A tyrosine on a β-strand stood out at this site, offering a binder its backbone for pairing, its ring for packing and its hydroxyl for hydrogen bonding. It belonged to the target, an Arm DNA-binding domain-containing protein from Odoribacter splanchnicus. All structures and binding effects described here were predicted by computation, and none was measured.

Target sequence: MATVKTVLVKGRSNRSGKFPLVVQVLHKRRKKVVYTGFSIPDTLFDPVKGRVIDGGENTPESIRRINHRCESISRVLLKCISMIEKKSREYEIEDVFRTYGVLTHEAGFYFYFSRKIRELRESGH

Starting minibinder, 65 residues: QSLAELIKEIPKKLGLNKRELKSFIRSASIIIFDDEDFDEEDNEEDDEEIFEIAQVLDELMKELQ

Co-folded model of the target and the binder:
Amino acid sequence: MATVKTVLVKGRSNRSGKFPLVVQVLHKRRKKVVYTGFSIPDTLFDPVKGRVIDGGENTPESIRRINHRCESISRVLLKCISMIEKKSREYEIEDVFRTYGVLTHEAGFYFYFSRKIRELRESGH
Amino acid sequence: QSLAELIKEIPKKLGLNKRELKSFIRSASIIIFDDEDFDEEDNEEDDEEIFEIAQVLDELMKELQ
Repeated sequence: MATVKTVLVKGRSNRSGKFPLVVQVLHKRRKKVVYTGFSIPDTLFDPVKGRVIDGGENTPESIRRINHRCESISRVLLKCISMIEKKSREYEIEDVFRTYGVLTHEAGFYFYFSRKIRELRESGH
Repeated sequence: QSLAELIKEIPKKLGLNKRELKSFIRSASIIIFDDEDFDEEDNEEDDEEIFEIAQVLDELMKELQ
């Protein structure tokens, strides 16, 4: 069964002291993520609850918006996993993200741009 | 050429307008790097690449404004 978790991505090249907040899916020892569009200091992230906590320069409204975004992404991903598992005992992590694209109404653009990225990567190295 | 560099270059190469750029950013935010032997404790290379992609996406989002 695939798992979904909100995590903070800690890269060494950080210049702002803020780290990207992503929702990660793990399945069969593979990892894929969805970037939330938000970056926060690590001192404001509760890794046990997977939530951004009040503090620092963020307003309470901003914190609620960030947490709502994370929860919304997670909820849709979990729905995708549930839908797939009702139909099939075996699936790949790509099936989850394909379904996610359909449910978020991004399927056409997602598949088009994903293919273009892969084509450019293969042709240009 | 890294995936982050490709994501930065594609809007320029394709001449995306604002609406297309917004859709591209959403699609690229569904970021895909598979580590087939994912190690929960030590994935600094994966995390560094995700970090770089997020930075590129942040730059692109600023261009929408």

The tyrosine, target Y35, paired with binder S29 and packed against the binder's third helix. The binder's first two helices lay against the target's helical surface from E106 to R121, and its short strand ran along target V33. Each mutant was made from, and compared with, the best design so far, called the incumbent. All edited positions belong to the binder.

F24->L + I32->P was far less likely to bind, by the model, than the start. F24 in the second helix had packed on target F113, and strand residue I32 on target K32 and Y110. The mutant could not be docked reliably, leaving the responsible edit unclear.

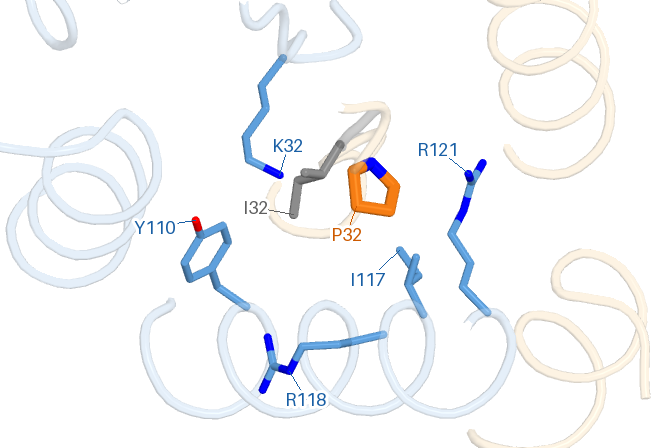
I32->P near target K32 and Y110, with the old side chain gray, the new one orange and target residues blue. Dashes in these pictures mark polar contacts in a single prediction; some don't hold up in repeat predictions, and the text doesn't count them.

S23->G + R26->F + I32->P made binding far more likely in the model and became the incumbent. In the second helix, R26 had formed a salt bridge with target E106, whereas F26 spread across target Y100, G101, T104, E106 and Y110. Binder R19 took over the bridge. G23 and P32 only grazed the target, so the ring's broad packing was the likeliest benefit, although it was not isolated. Proline's presence here also cast suspicion on F24->L in the previous mutant.

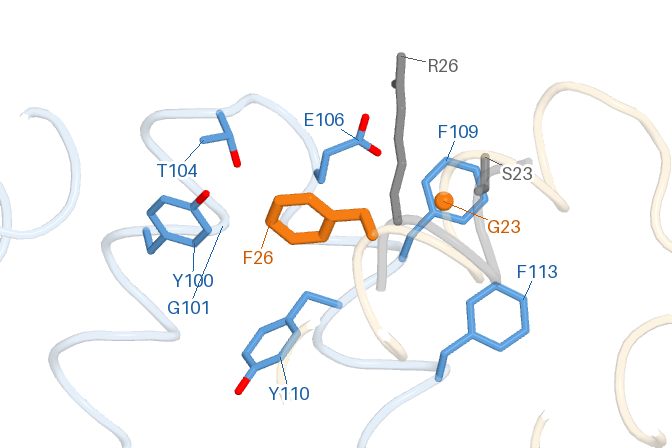
R26->F and S23->G beside target Y100, E106, F109 and Y110.

With L14->I + F24->I, the predicted chance of binding fell sharply, and no dependable pose emerged. L14 in the first helix had only brushed target Y112 and F113, but F24 had rested on target F113 and I117. Both aliphatic replacements of F24 thus accompanied large losses, suggesting that this patch suited an aromatic ring.

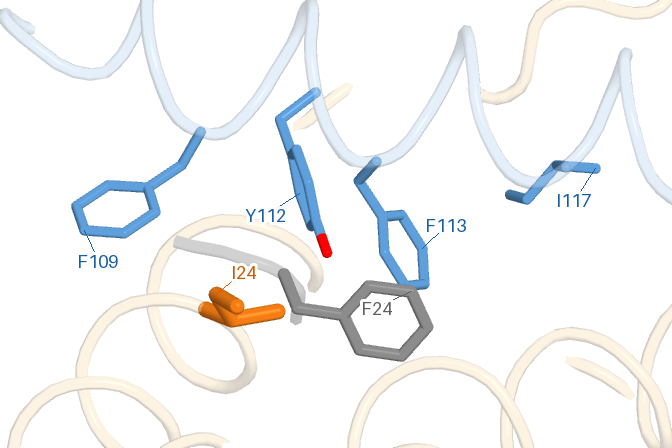
F24->I near target F113 and I117.

The model rated F26->K + D35->F + I50->E far less likely to bind and could not place it with confidence. The edits removed the ring against target Y100 and Y110, a loop salt bridge to target R30, and third-helix packing on target V9 and V33. Putting charges on two largely nonpolar patches was plausibly costly.

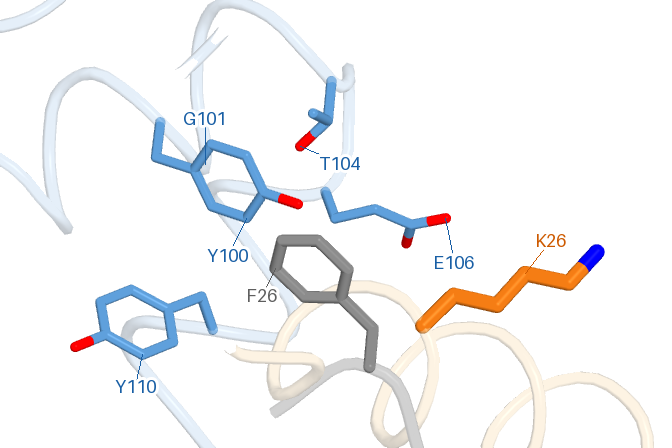
F26->K, laid onto the earlier pose, with target Y100, E106 and Y110.

For S29->V + D46->W + E48->M, binding was modelled as much less likely. V29 kept the backbone hydrogen bond to target Y35 and added packing. In the third helix, however, W46 merely packed on target K31 and M48 hardly reached target R12, where both acids had formed salt bridges. Nonpolar side chains may have been poor substitutes on this basic surface.

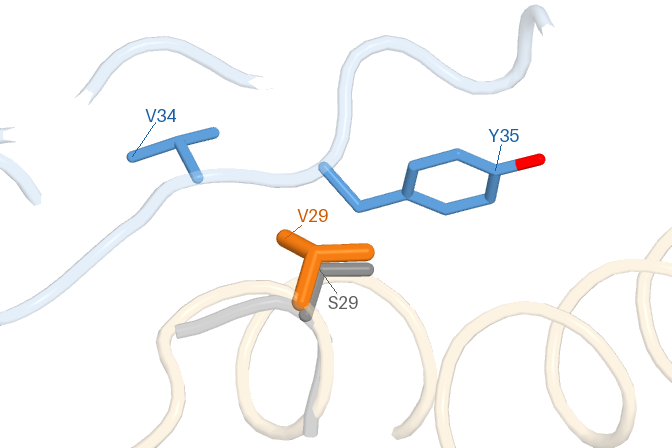
S29->V beside target V34 and Y35.

F26->L + I31->Y also came out far less likely to bind in the model. L26 retained only target E106 from the ring's broad footprint. Y31 packed on target I117, giving up the backbone pairing and packing that I31 had made with target V33. Either loss could have accounted for the drop.

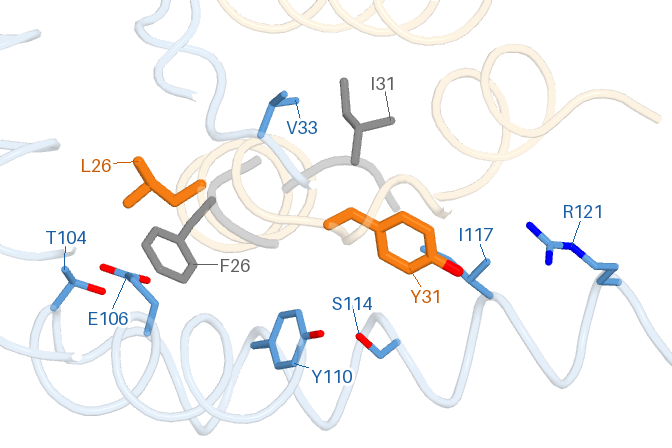
F26->L and I31->Y with target V33, E106, Y110 and I117.

Predicted binding became much less likely with R19->V + E49->L + D58->Y. V19 still packed on target F109 but could not bridge to target E106. In the third helix, L49 lost the salt bridge to target R121, and Y58 lost the hydrogen bond and packing with target Y35. Neither found a lasting new partner, so the lost polar contacts probably went uncompensated.

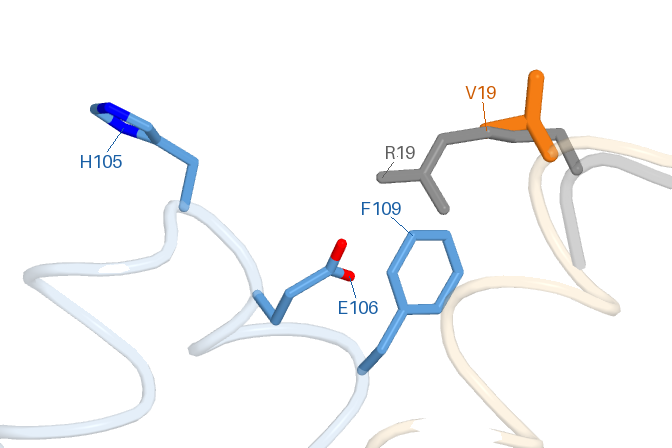
R19->V beside target H105, E106 and F109.

S29->I + I31->M + L57->V left the binder far less likely to bind, by the model. I29 packed on target V34 and Y35, and V57 still met Y35, but the backbone hydrogen bonds from binder positions 29 and 31 disappeared. M31 only skimmed target K32. Added packing apparently could not replace strand pairing.

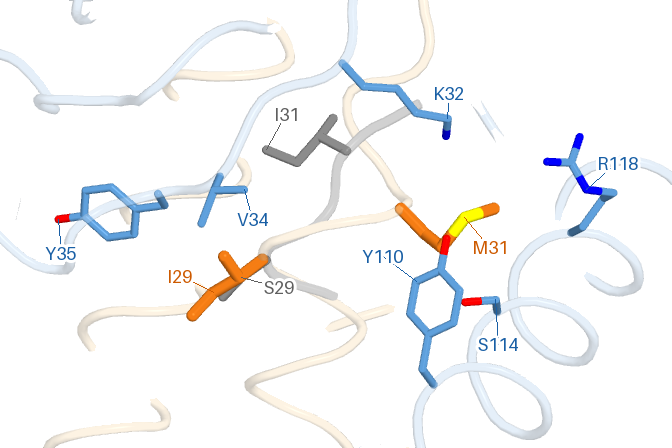
I31->M and S29->I near target K32, V34 and Y35, with the old binder laid onto the new pose.

L16->A + A54->G + Q55->Y steeply lowered the computed likelihood of binding and gave no reliable pose. Loop residue L16 had packed on target F113 and A54 on target P20 and Y35, while Q55 had scarcely met target N14. Trimming nonpolar contacts, or loosening the third helix with glycine, could have been responsible.

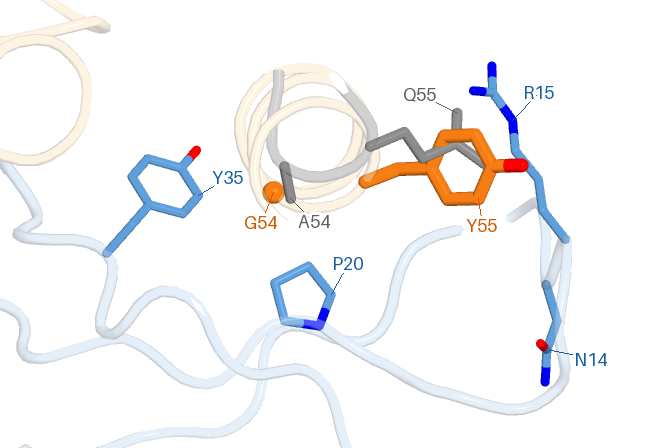
A54->G and Q55->Y near target N14, P20 and Y35.

L16->I + F38->Y was far less likely to bind, according to the model, and its placement was uncertain. These loop residues had packed on target F113 and on target L26 and R29, respectively. The old contacts did not explain so large an effect from such conservative edits.

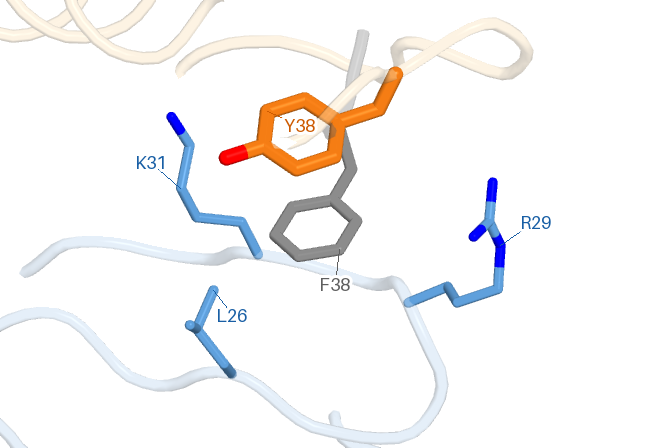
F38->Y, laid onto the earlier pose, with target L26, R29 and K31.

The model judged L3->Y + P32->L + E49->L less likely to bind. Y3 in the first helix added target I117 to its contact with R121, and L32 packed on target K32, which proline had only grazed. L49 again lacked the salt bridge to target R121, a loss that may have outweighed the extra packing.

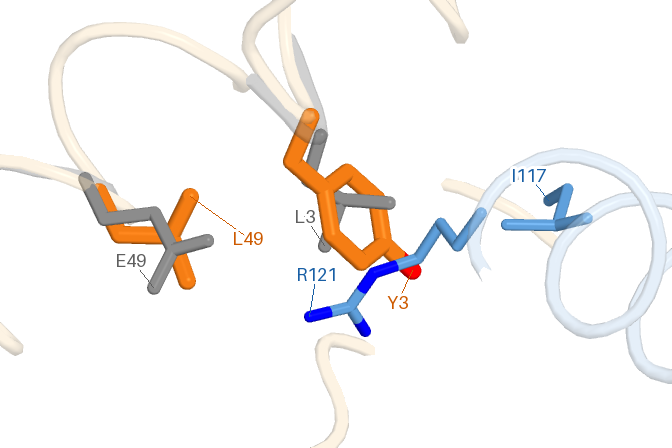
L3->Y and E49->L beside target I117 and R121.

L6->K + M61->A reduced the modelled chance of binding. L6 in the first helix had packed on target L120 and R121. K6 kept L120 and hydrogen-bonded to its backbone, but lost R121, whose charge it shared. A61 no longer reached target Y35 and G37, so both ends of the binder gave up packing.

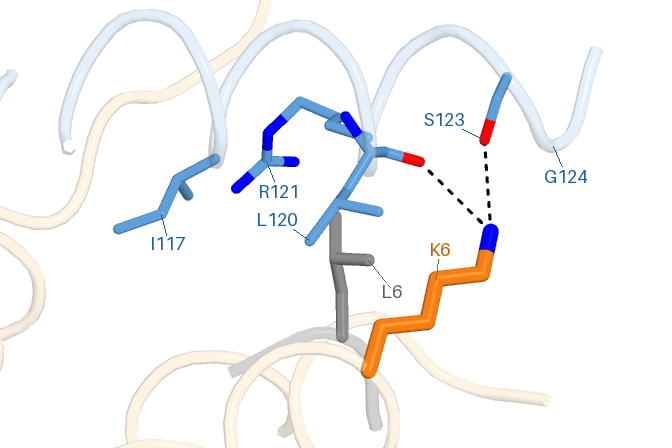
L6->K near target I117, L120 and R121.

Binding was likewise predicted to be less likely for I30->M + F33->I + L57->I. Strand residue M30 still met target F97, Y100 and Y110, and I57 still met target Y35. In the loop, I33 lost most of the ring's packing on target K31, K32 and V33. Binder R19 also lost its salt bridge, so the cause remained ambiguous.

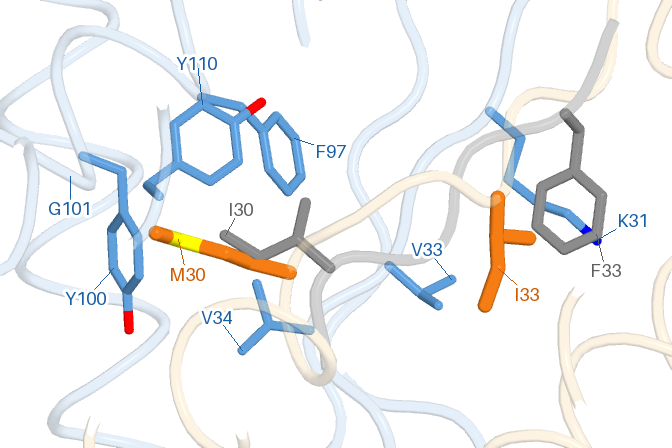
I30->M and F33->I with target K31, V33, F97, Y100 and Y110.

L3->A + F33->V was about as likely to bind as the incumbent, by the model, and was not kept. A3 still touched target R121. V33 of the binder packed less widely than phenylalanine but paired with the backbone of target K31. Neither position seemed to require a large side chain.

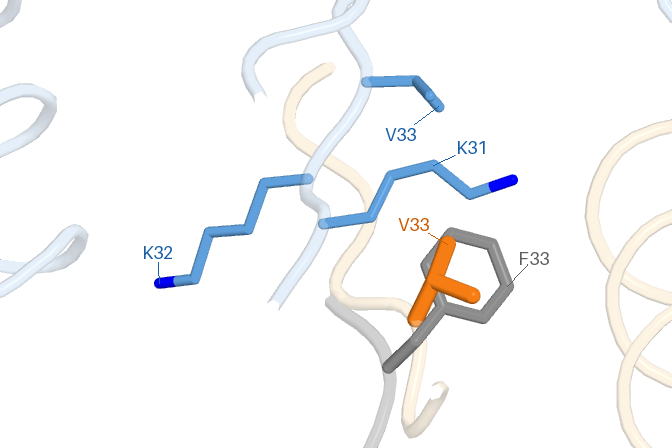
F33->V beside target K31, K32 and V33.

L6->I + F26->R + E49->Q made binding far less likely in the model. I6 kept its contacts and added target I117, while Q49 lost the bridge to target R121. R26 reclaimed the salt bridge to target E106 from binder R19 but gave up the packing on target Y100, G101, T104 and Y110. This strengthened the inference that the ring mattered more than a charge here.

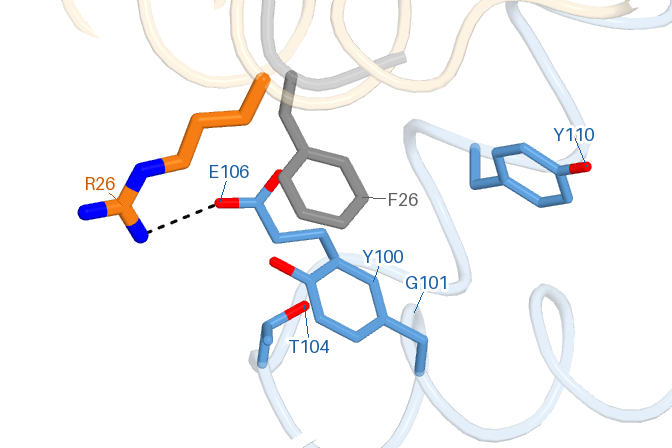
F26->R with target Y100, T104, E106 and Y110.

D46->K + D47->R was more likely to bind, by the model, and replaced the incumbent. K46 lost the salt bridge to target K31 and made no stable contact, so that bridge was apparently dispensable. R47 kept the packing on target V9 and added a hydrogen bond to the backbone of target K10, while binder E44 gained one to the backbone of target R12. A closer fit to this loop may have offset the added positive charge.

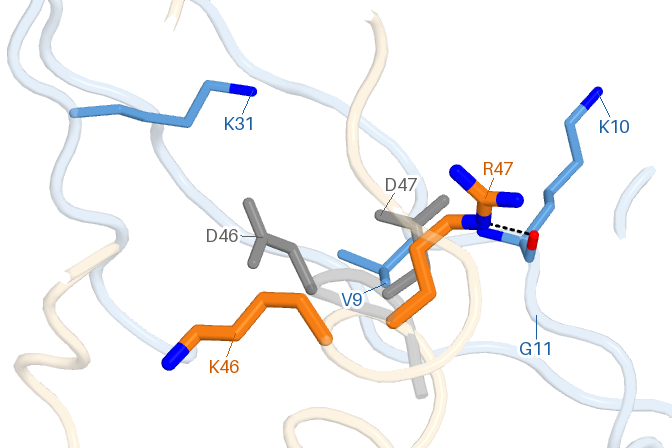
D47->R and D46->K near target V9, K10, G11 and K31.

A54->S + M61->R left the predicted likelihood of binding essentially unchanged, and the incumbent stayed. S54 packed on target P20 and Y35 as alanine had, while R61 lost contact with target Y35 and G37. Methionine's packing therefore seemed optional, pointing to L6->K as the likelier cause of the earlier decline involving M61.

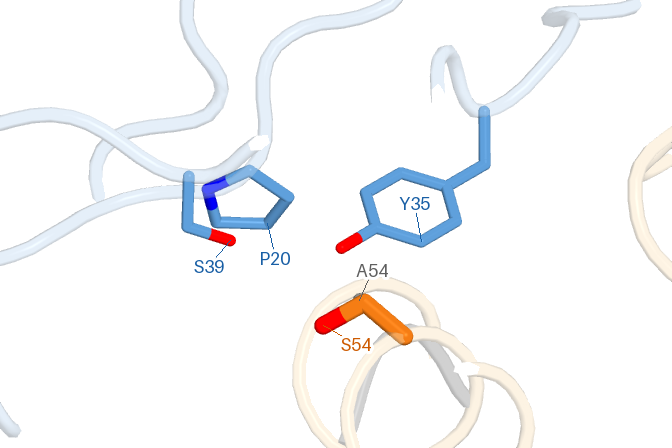
A54->S beside target P20, Y35 and S39.

The best design carried S23->G + R26->F + I32->P + D46->K + D47->R. By the model, it was far more likely to bind than the start and had a confidently placed interface.

Final sequence: QSLAELIKEIPKKLGLNKRELKGFIFSASIIPFDDEDFDEEDNEEKREEIFEIAQVLDELMKELQ

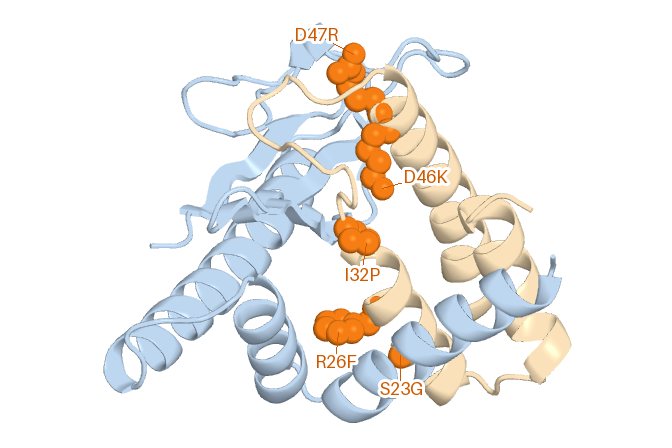
The final complex, with the target pale blue, the binder pale orange and side chains differing from the start as orange spheres.

Because edits came in groups, each positional preference remained an inference. On the target's helices, the predictions favored phenylalanine at binder position 26 against Y100 and Y110, and at position 24 against F113 and I117. Binder L6, I10, L16 and I30 supplied further nonpolar packing, and R19 paired with target E106. Along the target's strand, the favored designs kept backbone pairing through binder S29 and I31, a small residue at 54, and the hydrogen bond from D58 to target Y35. The target loop from V9 to S13 suited long polar side chains able to reach its backbone, as binder E44, R47 and E48 did. Binder positions 3, 33 and 61 appeared tolerant. The predictions argued against replacing either key ring, disturbing the strand pairing, putting charge on nonpolar patches, or trading polar contacts for hydrophobic bulk.